User: The target is an addiction module killer protein, or possibly one domain of it.

Target sequence: MVVTFEKEYLRDLYEKGISPDKKHRFQPEIIKNYIRRIKTLEEADEIEDLFSINSLNYEILTGDKQGISSIRVNNQYRIEFTVTHQESEPVITVCNILELSNHYK

Starting minibinder: GPLEEFLEIVDGFFQPFKAFLEEAAKRGALSEAERYKKHAFKVLRKYMRRVLKDDEDRRIAREKLDELEAEAERLVAEARRRAAQ

What is the site like?

Model: It combines strand residues Val2 to Phe5, a loop containing Pro90 and Ile92, and charged residues including Arg11, Glu15, Glu42 and Asp45. The 85-residue binder meets it mainly through helix 2, with help from helix 1. All structures and outcomes here are computed predictions, not laboratory measurements. Each mutant is compared with the parent sequence, meaning the best binder so far.

User: Binder Ala40, in helix 2, grazes target Ile92. The edit p.Ala40Gln would impair recognition of the target. True?

Model: True, predicted recognition is severely impaired. The mutant has no reliable pose, so the cause is uncertain, but a polar amide may sit poorly beside hydrophobic Ile92.

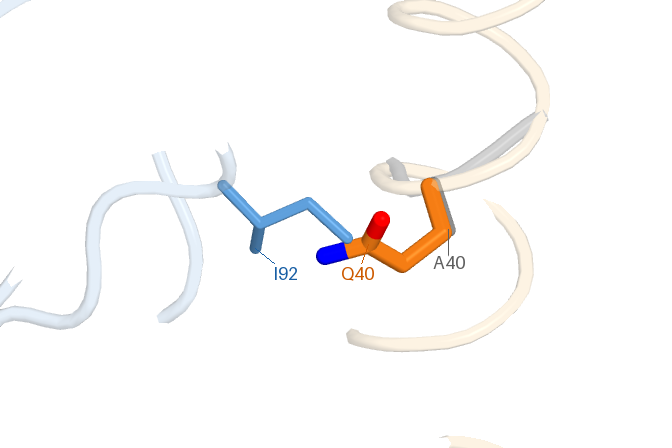
The edit p.Ala40Gln is laid onto the parent pose near target Ile92, with the old side chain gray, the new one orange and target residues blue. Here and below, any dashes link polar atoms that lie close in one sampled model; some don't hold up in repeat predictions, and the text doesn't count them.

User: Binder Ile9, in helix 1, rests against target Pro90. What does p.Ile9Leu do to complex formation?

Model: It is predicted to leave complex formation essentially unaffected. Leucine touches the same proline, probably because its size and hydrophobicity are similar. Ile9 stays.

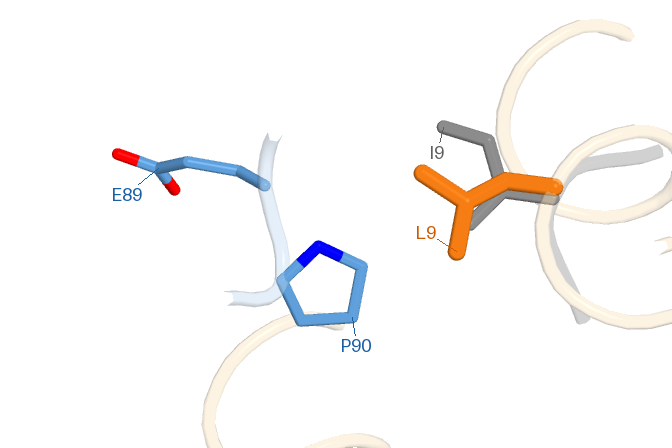
The edit p.Ile9Leu is shown with target Glu89 and Pro90.

User: Binder Glu32, in helix 2, touches target Thr4 and Phe5 and forms a salt bridge with Arg11. How does p.Glu32Thr stack up against the parent sequence?

Model: Far behind it in predicted binding, with no dependable placement. Short, neutral threonine presumably cannot replace the charge pairing.

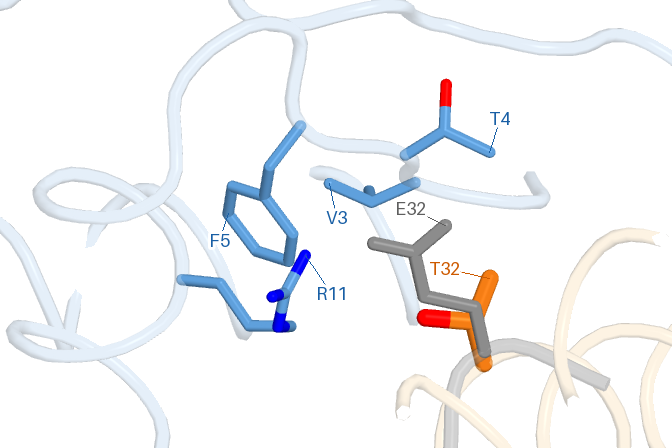
The edit p.Glu32Thr is shown with target Thr4, Phe5 and Arg11.

User: One turn from Glu32, binder Arg35 touches target Tyr14 and pairs with Glu15 and Glu42. Is p.Glu32His with p.Arg35Asn an upgrade?

Model: No, a large predicted downgrade. His32 and Asn35 hydrogen-bond to the target backbone at Phe5 and Val3, respectively, but both positions lose their salt bridges. That seems a poor trade, though neither edit can be blamed alone.

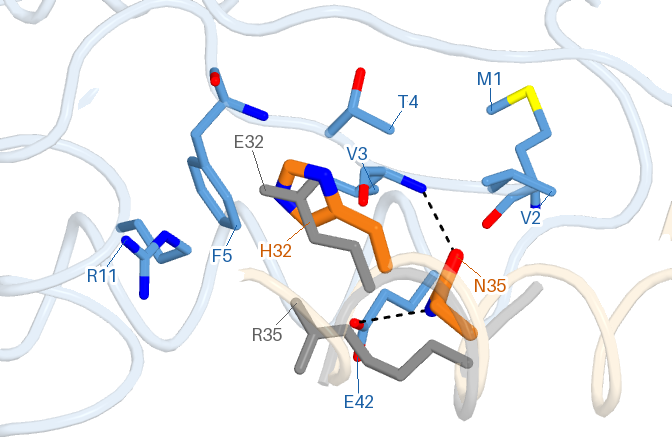
The edits p.Glu32His and p.Arg35Asn are shown with target Val3, Phe5, Arg11 and Glu42.

User: Binder Arg27, in helix 1, lies near the like charge of target Arg11, while binder Tyr47, in helix 2, touches target Glu89. Is p.Arg27Ile with p.Tyr47Arg a help, a hindrance or neither?

Model: A major hindrance to predicted binding. No trustworthy pose emerges, so contacts cannot explain why these seemingly sensible charge changes fail together.

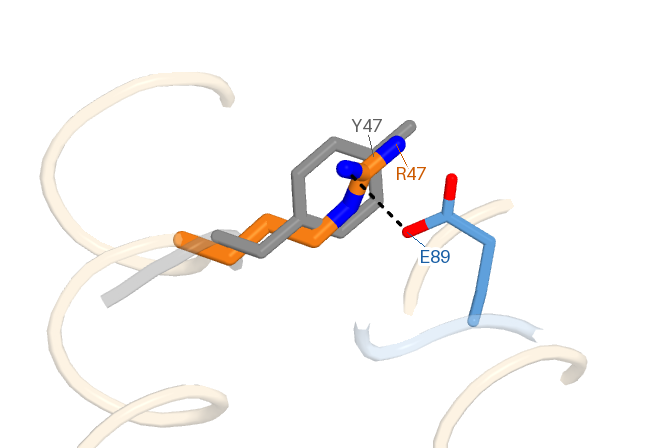
The edit p.Tyr47Arg is shown with target Glu89.

User: Binder Lys42, in helix 2, pairs with target Asp45, as binder Glu32 does with target Arg11. Combining p.Glu32Leu and p.Lys42Arg would impair recognition. True?

Model: True, modelled recognition suffers greatly. Arg42 keeps the salt bridge and adds a hydrogen bond to the backbone of target Glu42, but Leu32 only skims the strand, and binder Phe20 leaves target Thr4. Losing the acid opposite Arg11 is a plausible cause.

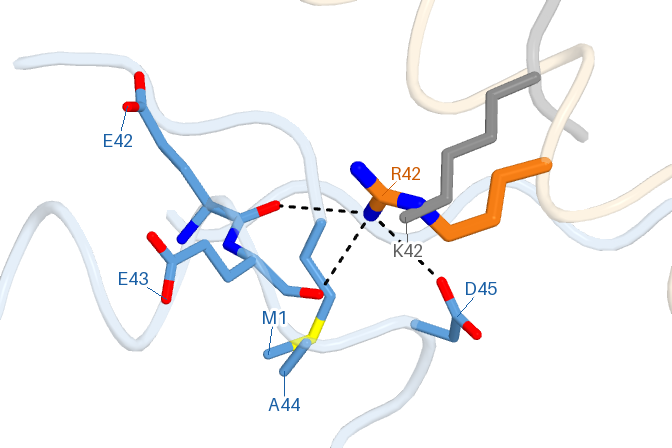
The edit p.Lys42Arg is shown with target Glu42 and Asp45.

User: Binder Phe20, in helix 1, leans on target Thr4. Predict the effect of p.Phe20Gln on complex formation.

Model: Complex formation is predicted to be disfavoured. Glutamine makes no lasting target contact, and binder Lys42 loses its salt bridge. The ring probably supplies packing that a flexible polar chain cannot.

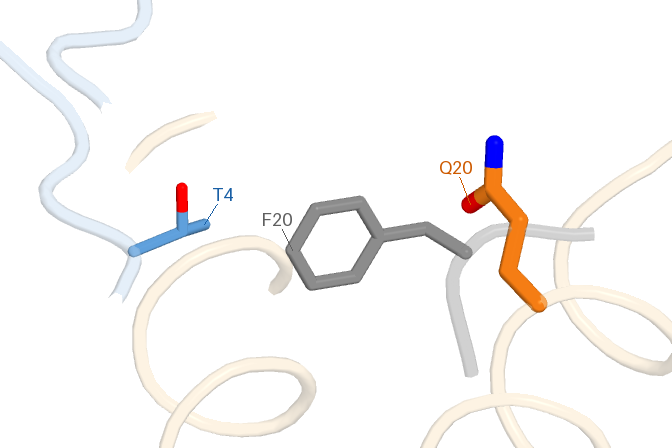
The edit p.Phe20Gln is shown with target Thr4.

User: How does p.Glu32Asp, which shortens the binder's partner for target Arg11, compare with the parent sequence?

Model: Roughly level in predicted binding, so Glu32 stays. Aspartate keeps the Arg11 bridge and hydrogen-bonds to the backbone of target Phe5, although it nears the like charge of target Glu15 and binder Lys42 loses its bridge. Charge appears to matter more than length here.

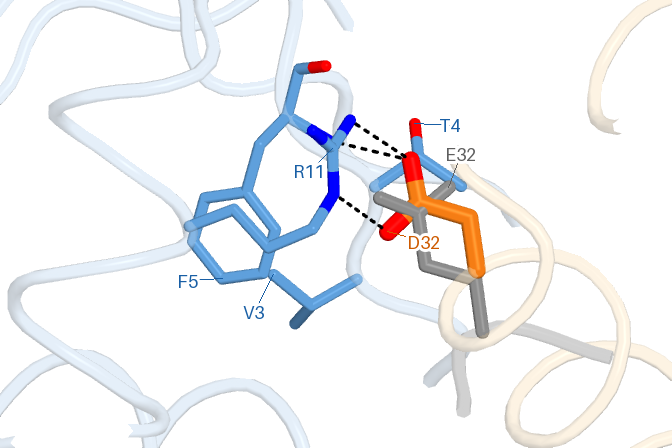
The edit p.Glu32Asp is shown with target Thr4, Phe5 and Arg11.

User: Binder Val43, in helix 2, only brushes target Pro90 and Val91. Is p.Val43Met an upgrade?

Model: Yes, a predicted upgrade, and it enters the parent sequence. Methionine lies against target Asp45, suggesting that its longer, flexible chain spans a gap valine leaves open.

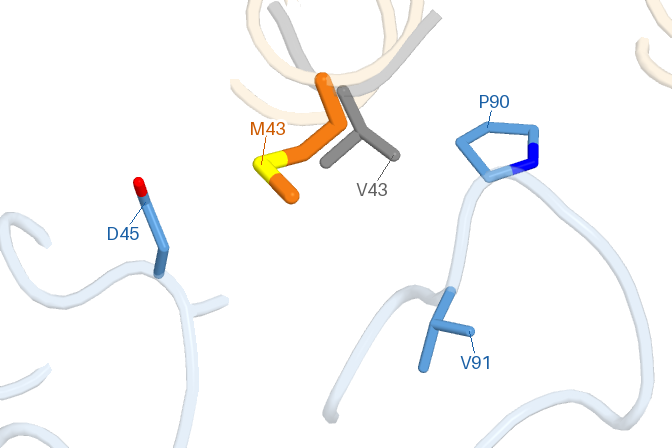
The edit p.Val43Met is shown with target Asp45, Pro90 and Val91.

User: Binder Phe20 now touches target Val2 and Thr4. What is your verdict on p.Phe20Arg: help, hindrance or neither?

Model: A hindrance to expected binding. Arginine gives up both contacts and scarcely reaches target Val94. Like glutamine, it is probably too polar to replace the ring.

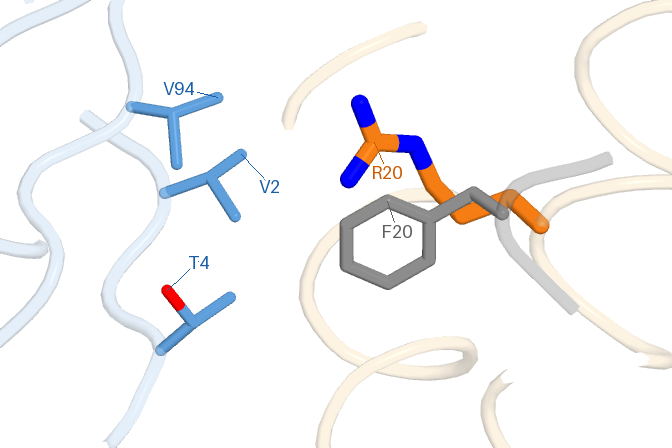
The edit p.Phe20Arg is shown with target Val2, Thr4 and Val94.

User: In helix 2, binder His39 contacts target Met1 and Val2, and binder Met43 contacts target Asp45. Together, p.His39Met and p.Met43Tyr would impair recognition. True?

Model: True, computed recognition falls sharply. Met39 shifts to target Glu42, Tyr43 finds no stable partner, and binder Lys42 loses its bridge. A rigid ring may fit poorly at 43, but either edit could be responsible.

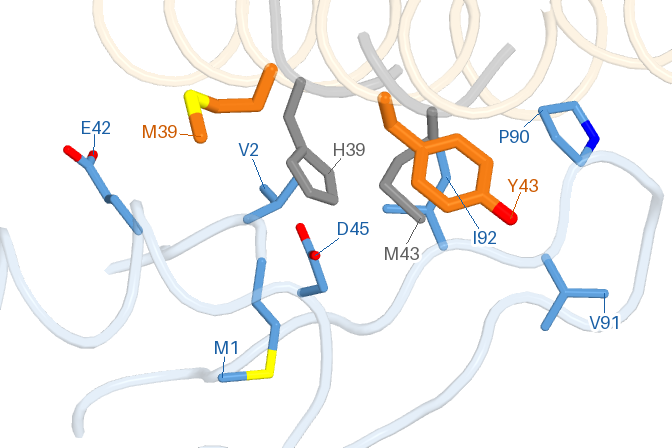
The edits p.His39Met and p.Met43Tyr are shown with target Met1, Val2, Glu42 and Asp45.

User: Binder Ala40 hardly reaches target Ile92, and binder Arg80, in helix 3, has no regular target contact. What is the outcome of p.Ala40Met with p.Arg80Tyr?

Model: Complex formation is predicted to be favoured, and both edits join the parent sequence. Met40 settles against target Ile92, as do binder Phe13 and His39, and Phe13 also gains target Glu89. Tyr80 makes no steady contact, so fuller hydrophobic packing around Ile92 is the likelier explanation, though neither edit is tested alone.

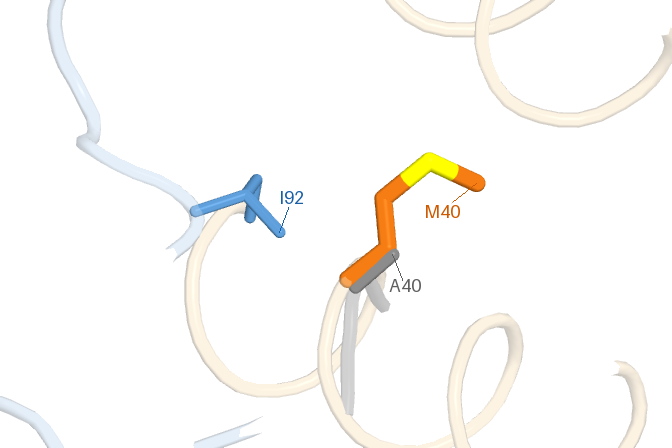
The edit p.Ala40Met is shown with target Ile92.

User: Both binder methionines now touch target Ile92, with Met43 also reaching Asp45 and Pro90. How does p.Met40Phe with p.Met43Trp stack up?

Model: Far behind the parent sequence in predicted binding. Phe40 touches target Pro90 and Ile92, but Trp43 holds no contact, and binder Phe13 and His39 lose Ile92. Two bulky rings may disrupt a cluster that accommodates flexible chains.

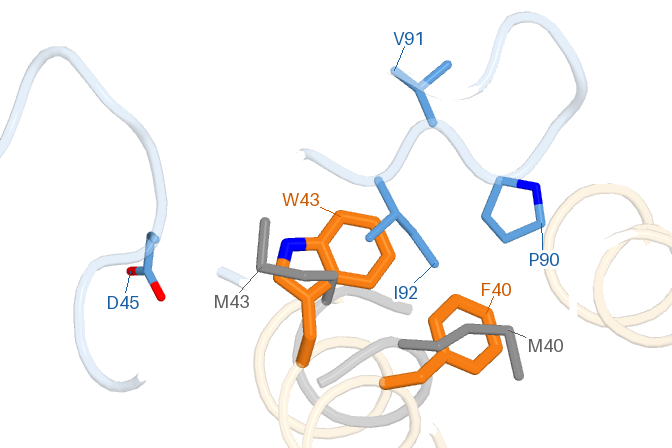
The edits p.Met40Phe and p.Met43Trp are shown with target Asp45, Pro90 and Ile92.

User: Binder Phe13, in helix 1, covers target Gln86, Glu89, Pro90 and Ile92. Binder Tyr36, in helix 2, touches target Val2 and Ile92. Is p.Phe13Trp with p.Tyr36Leu an upgrade?

Model: No, a steep predicted downgrade. Trp13 retains only Gln86 and Ile92, and Leu36 only Val2. The original rings seem to match this surface better, though their separate contributions are unknown.

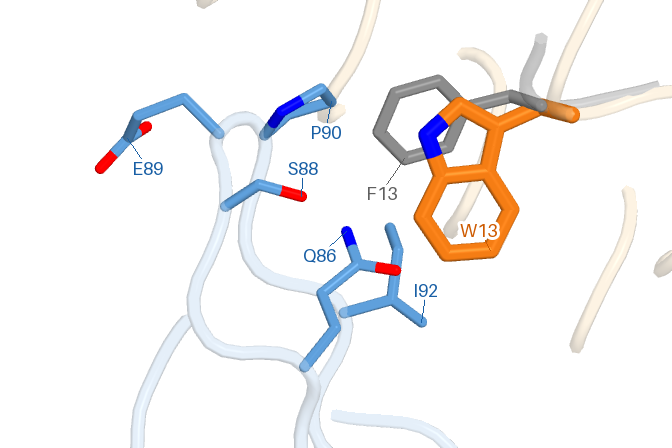
The edit p.Phe13Trp is shown with target Gln86, Glu89, Pro90 and Ile92.

User: Binder His39 now meets target Met1, Val2 and Ile92. Does p.His39Ile help, hinder or do neither?

Model: It hinders predicted binding. Isoleucine keeps Met1 and Val2 but misses Ile92, and binder Phe13, Tyr36 and Met43 each shed a loop contact. A branched chain may support the surrounding packing less well than a flat ring.

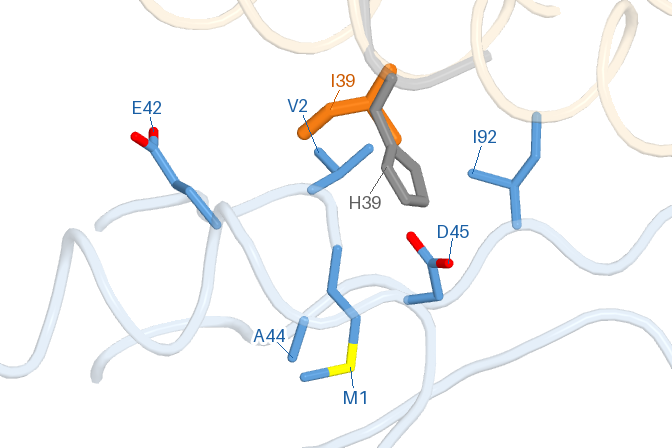
The edit p.His39Ile is shown with target Met1, Val2 and Ile92.

User: Binder Ser31, in helix 2, hydrogen-bonds to target Glu15. Changing it and that same histidine, with p.Ser31Asn and p.His39Val, would impair recognition. True?

Model: True, predicted recognition is much poorer. Asn31 keeps the hydrogen bond, but Val39 misses target Ile92, and binder Glu32 loses its hold on target Phe5. Valine may share isoleucine's shape problem, although Asn31 could contribute.

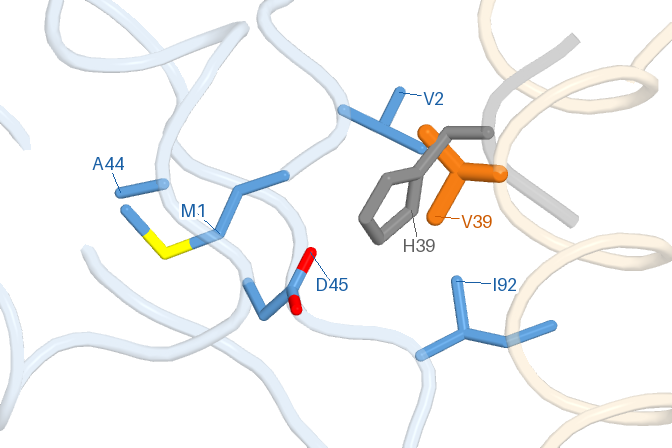
The edit p.His39Val is shown with target Met1, Val2 and Ile92.

User: Binder Arg35 bridges target Glu15 and Glu42, and binder Met40 rests on target Ile92. Predict the outcome of p.Arg35Phe with p.Met40Ile.

Model: Complex formation is predicted to be strongly disfavoured, with no credible pose to inspect. Phenylalanine cannot form those salt bridges, a likely cost, and branching at 40 may add to it.

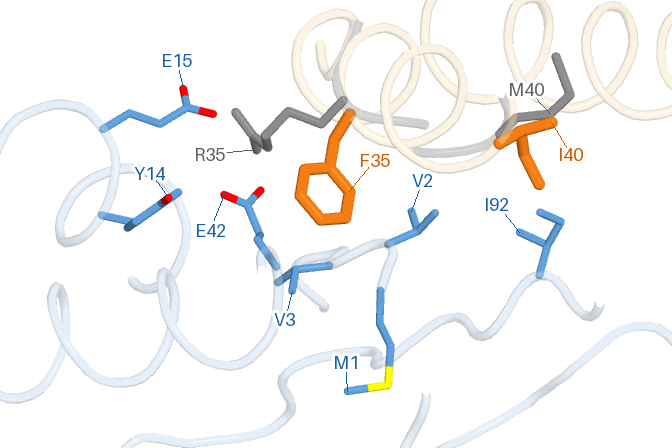
The edits p.Arg35Phe and p.Met40Ile are laid onto the parent pose near target Glu15, Glu42 and Ile92.

User: Which design is best overall?

Model: The mutant carrying p.Val43Met, p.Ala40Met and p.Arg80Tyr. Its predicted binding is far better than the starting design's, and its interface is modelled with confidence.

Final sequence: GPLEEFLEIVDGFFQPFKAFLEEAAKRGALSEAERYKKHMFKMLRKYMRRVLKDDEDRRIAREKLDELEAEAERLVAEAYRRAAQ

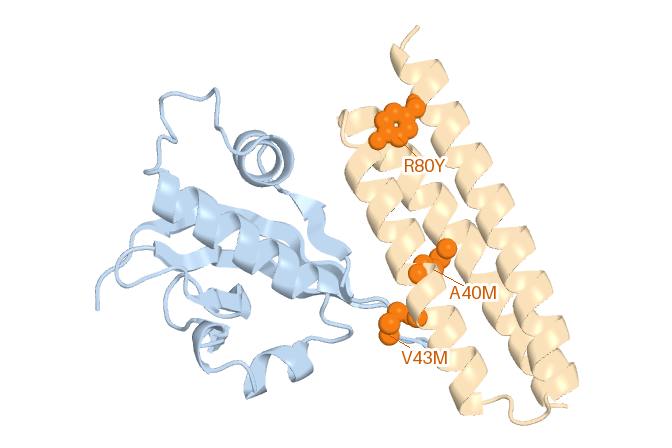
The final complex is shown with the target pale blue, the binder pale orange and side chains that differ from the start as orange spheres.

User: What does this target want from a binder?

Model: The predictions favour close packing around target Val2, Pro90 and Ile92, supplied by flexible methionines at binder positions 40 and 43 and the rings of Phe13, Tyr36 and His39. They also favour the binder's hydrophobic Phe20 against target Thr4.

Around that patch, they favour matched charges: an acid at binder position 32 for target Arg11, and arginine at 35 for target Glu15 and Glu42. The best design also pairs binder Lys42 and Lys46 with target Asp45.

On the binder, they argue against removing the acid at 32 or placing glutamine or arginine at 20, glutamine at 40, or beta-branched chains at 39. Large aromatics at 43 and neutral residues at 35 also look unfavourable, though that evidence comes only from paired edits.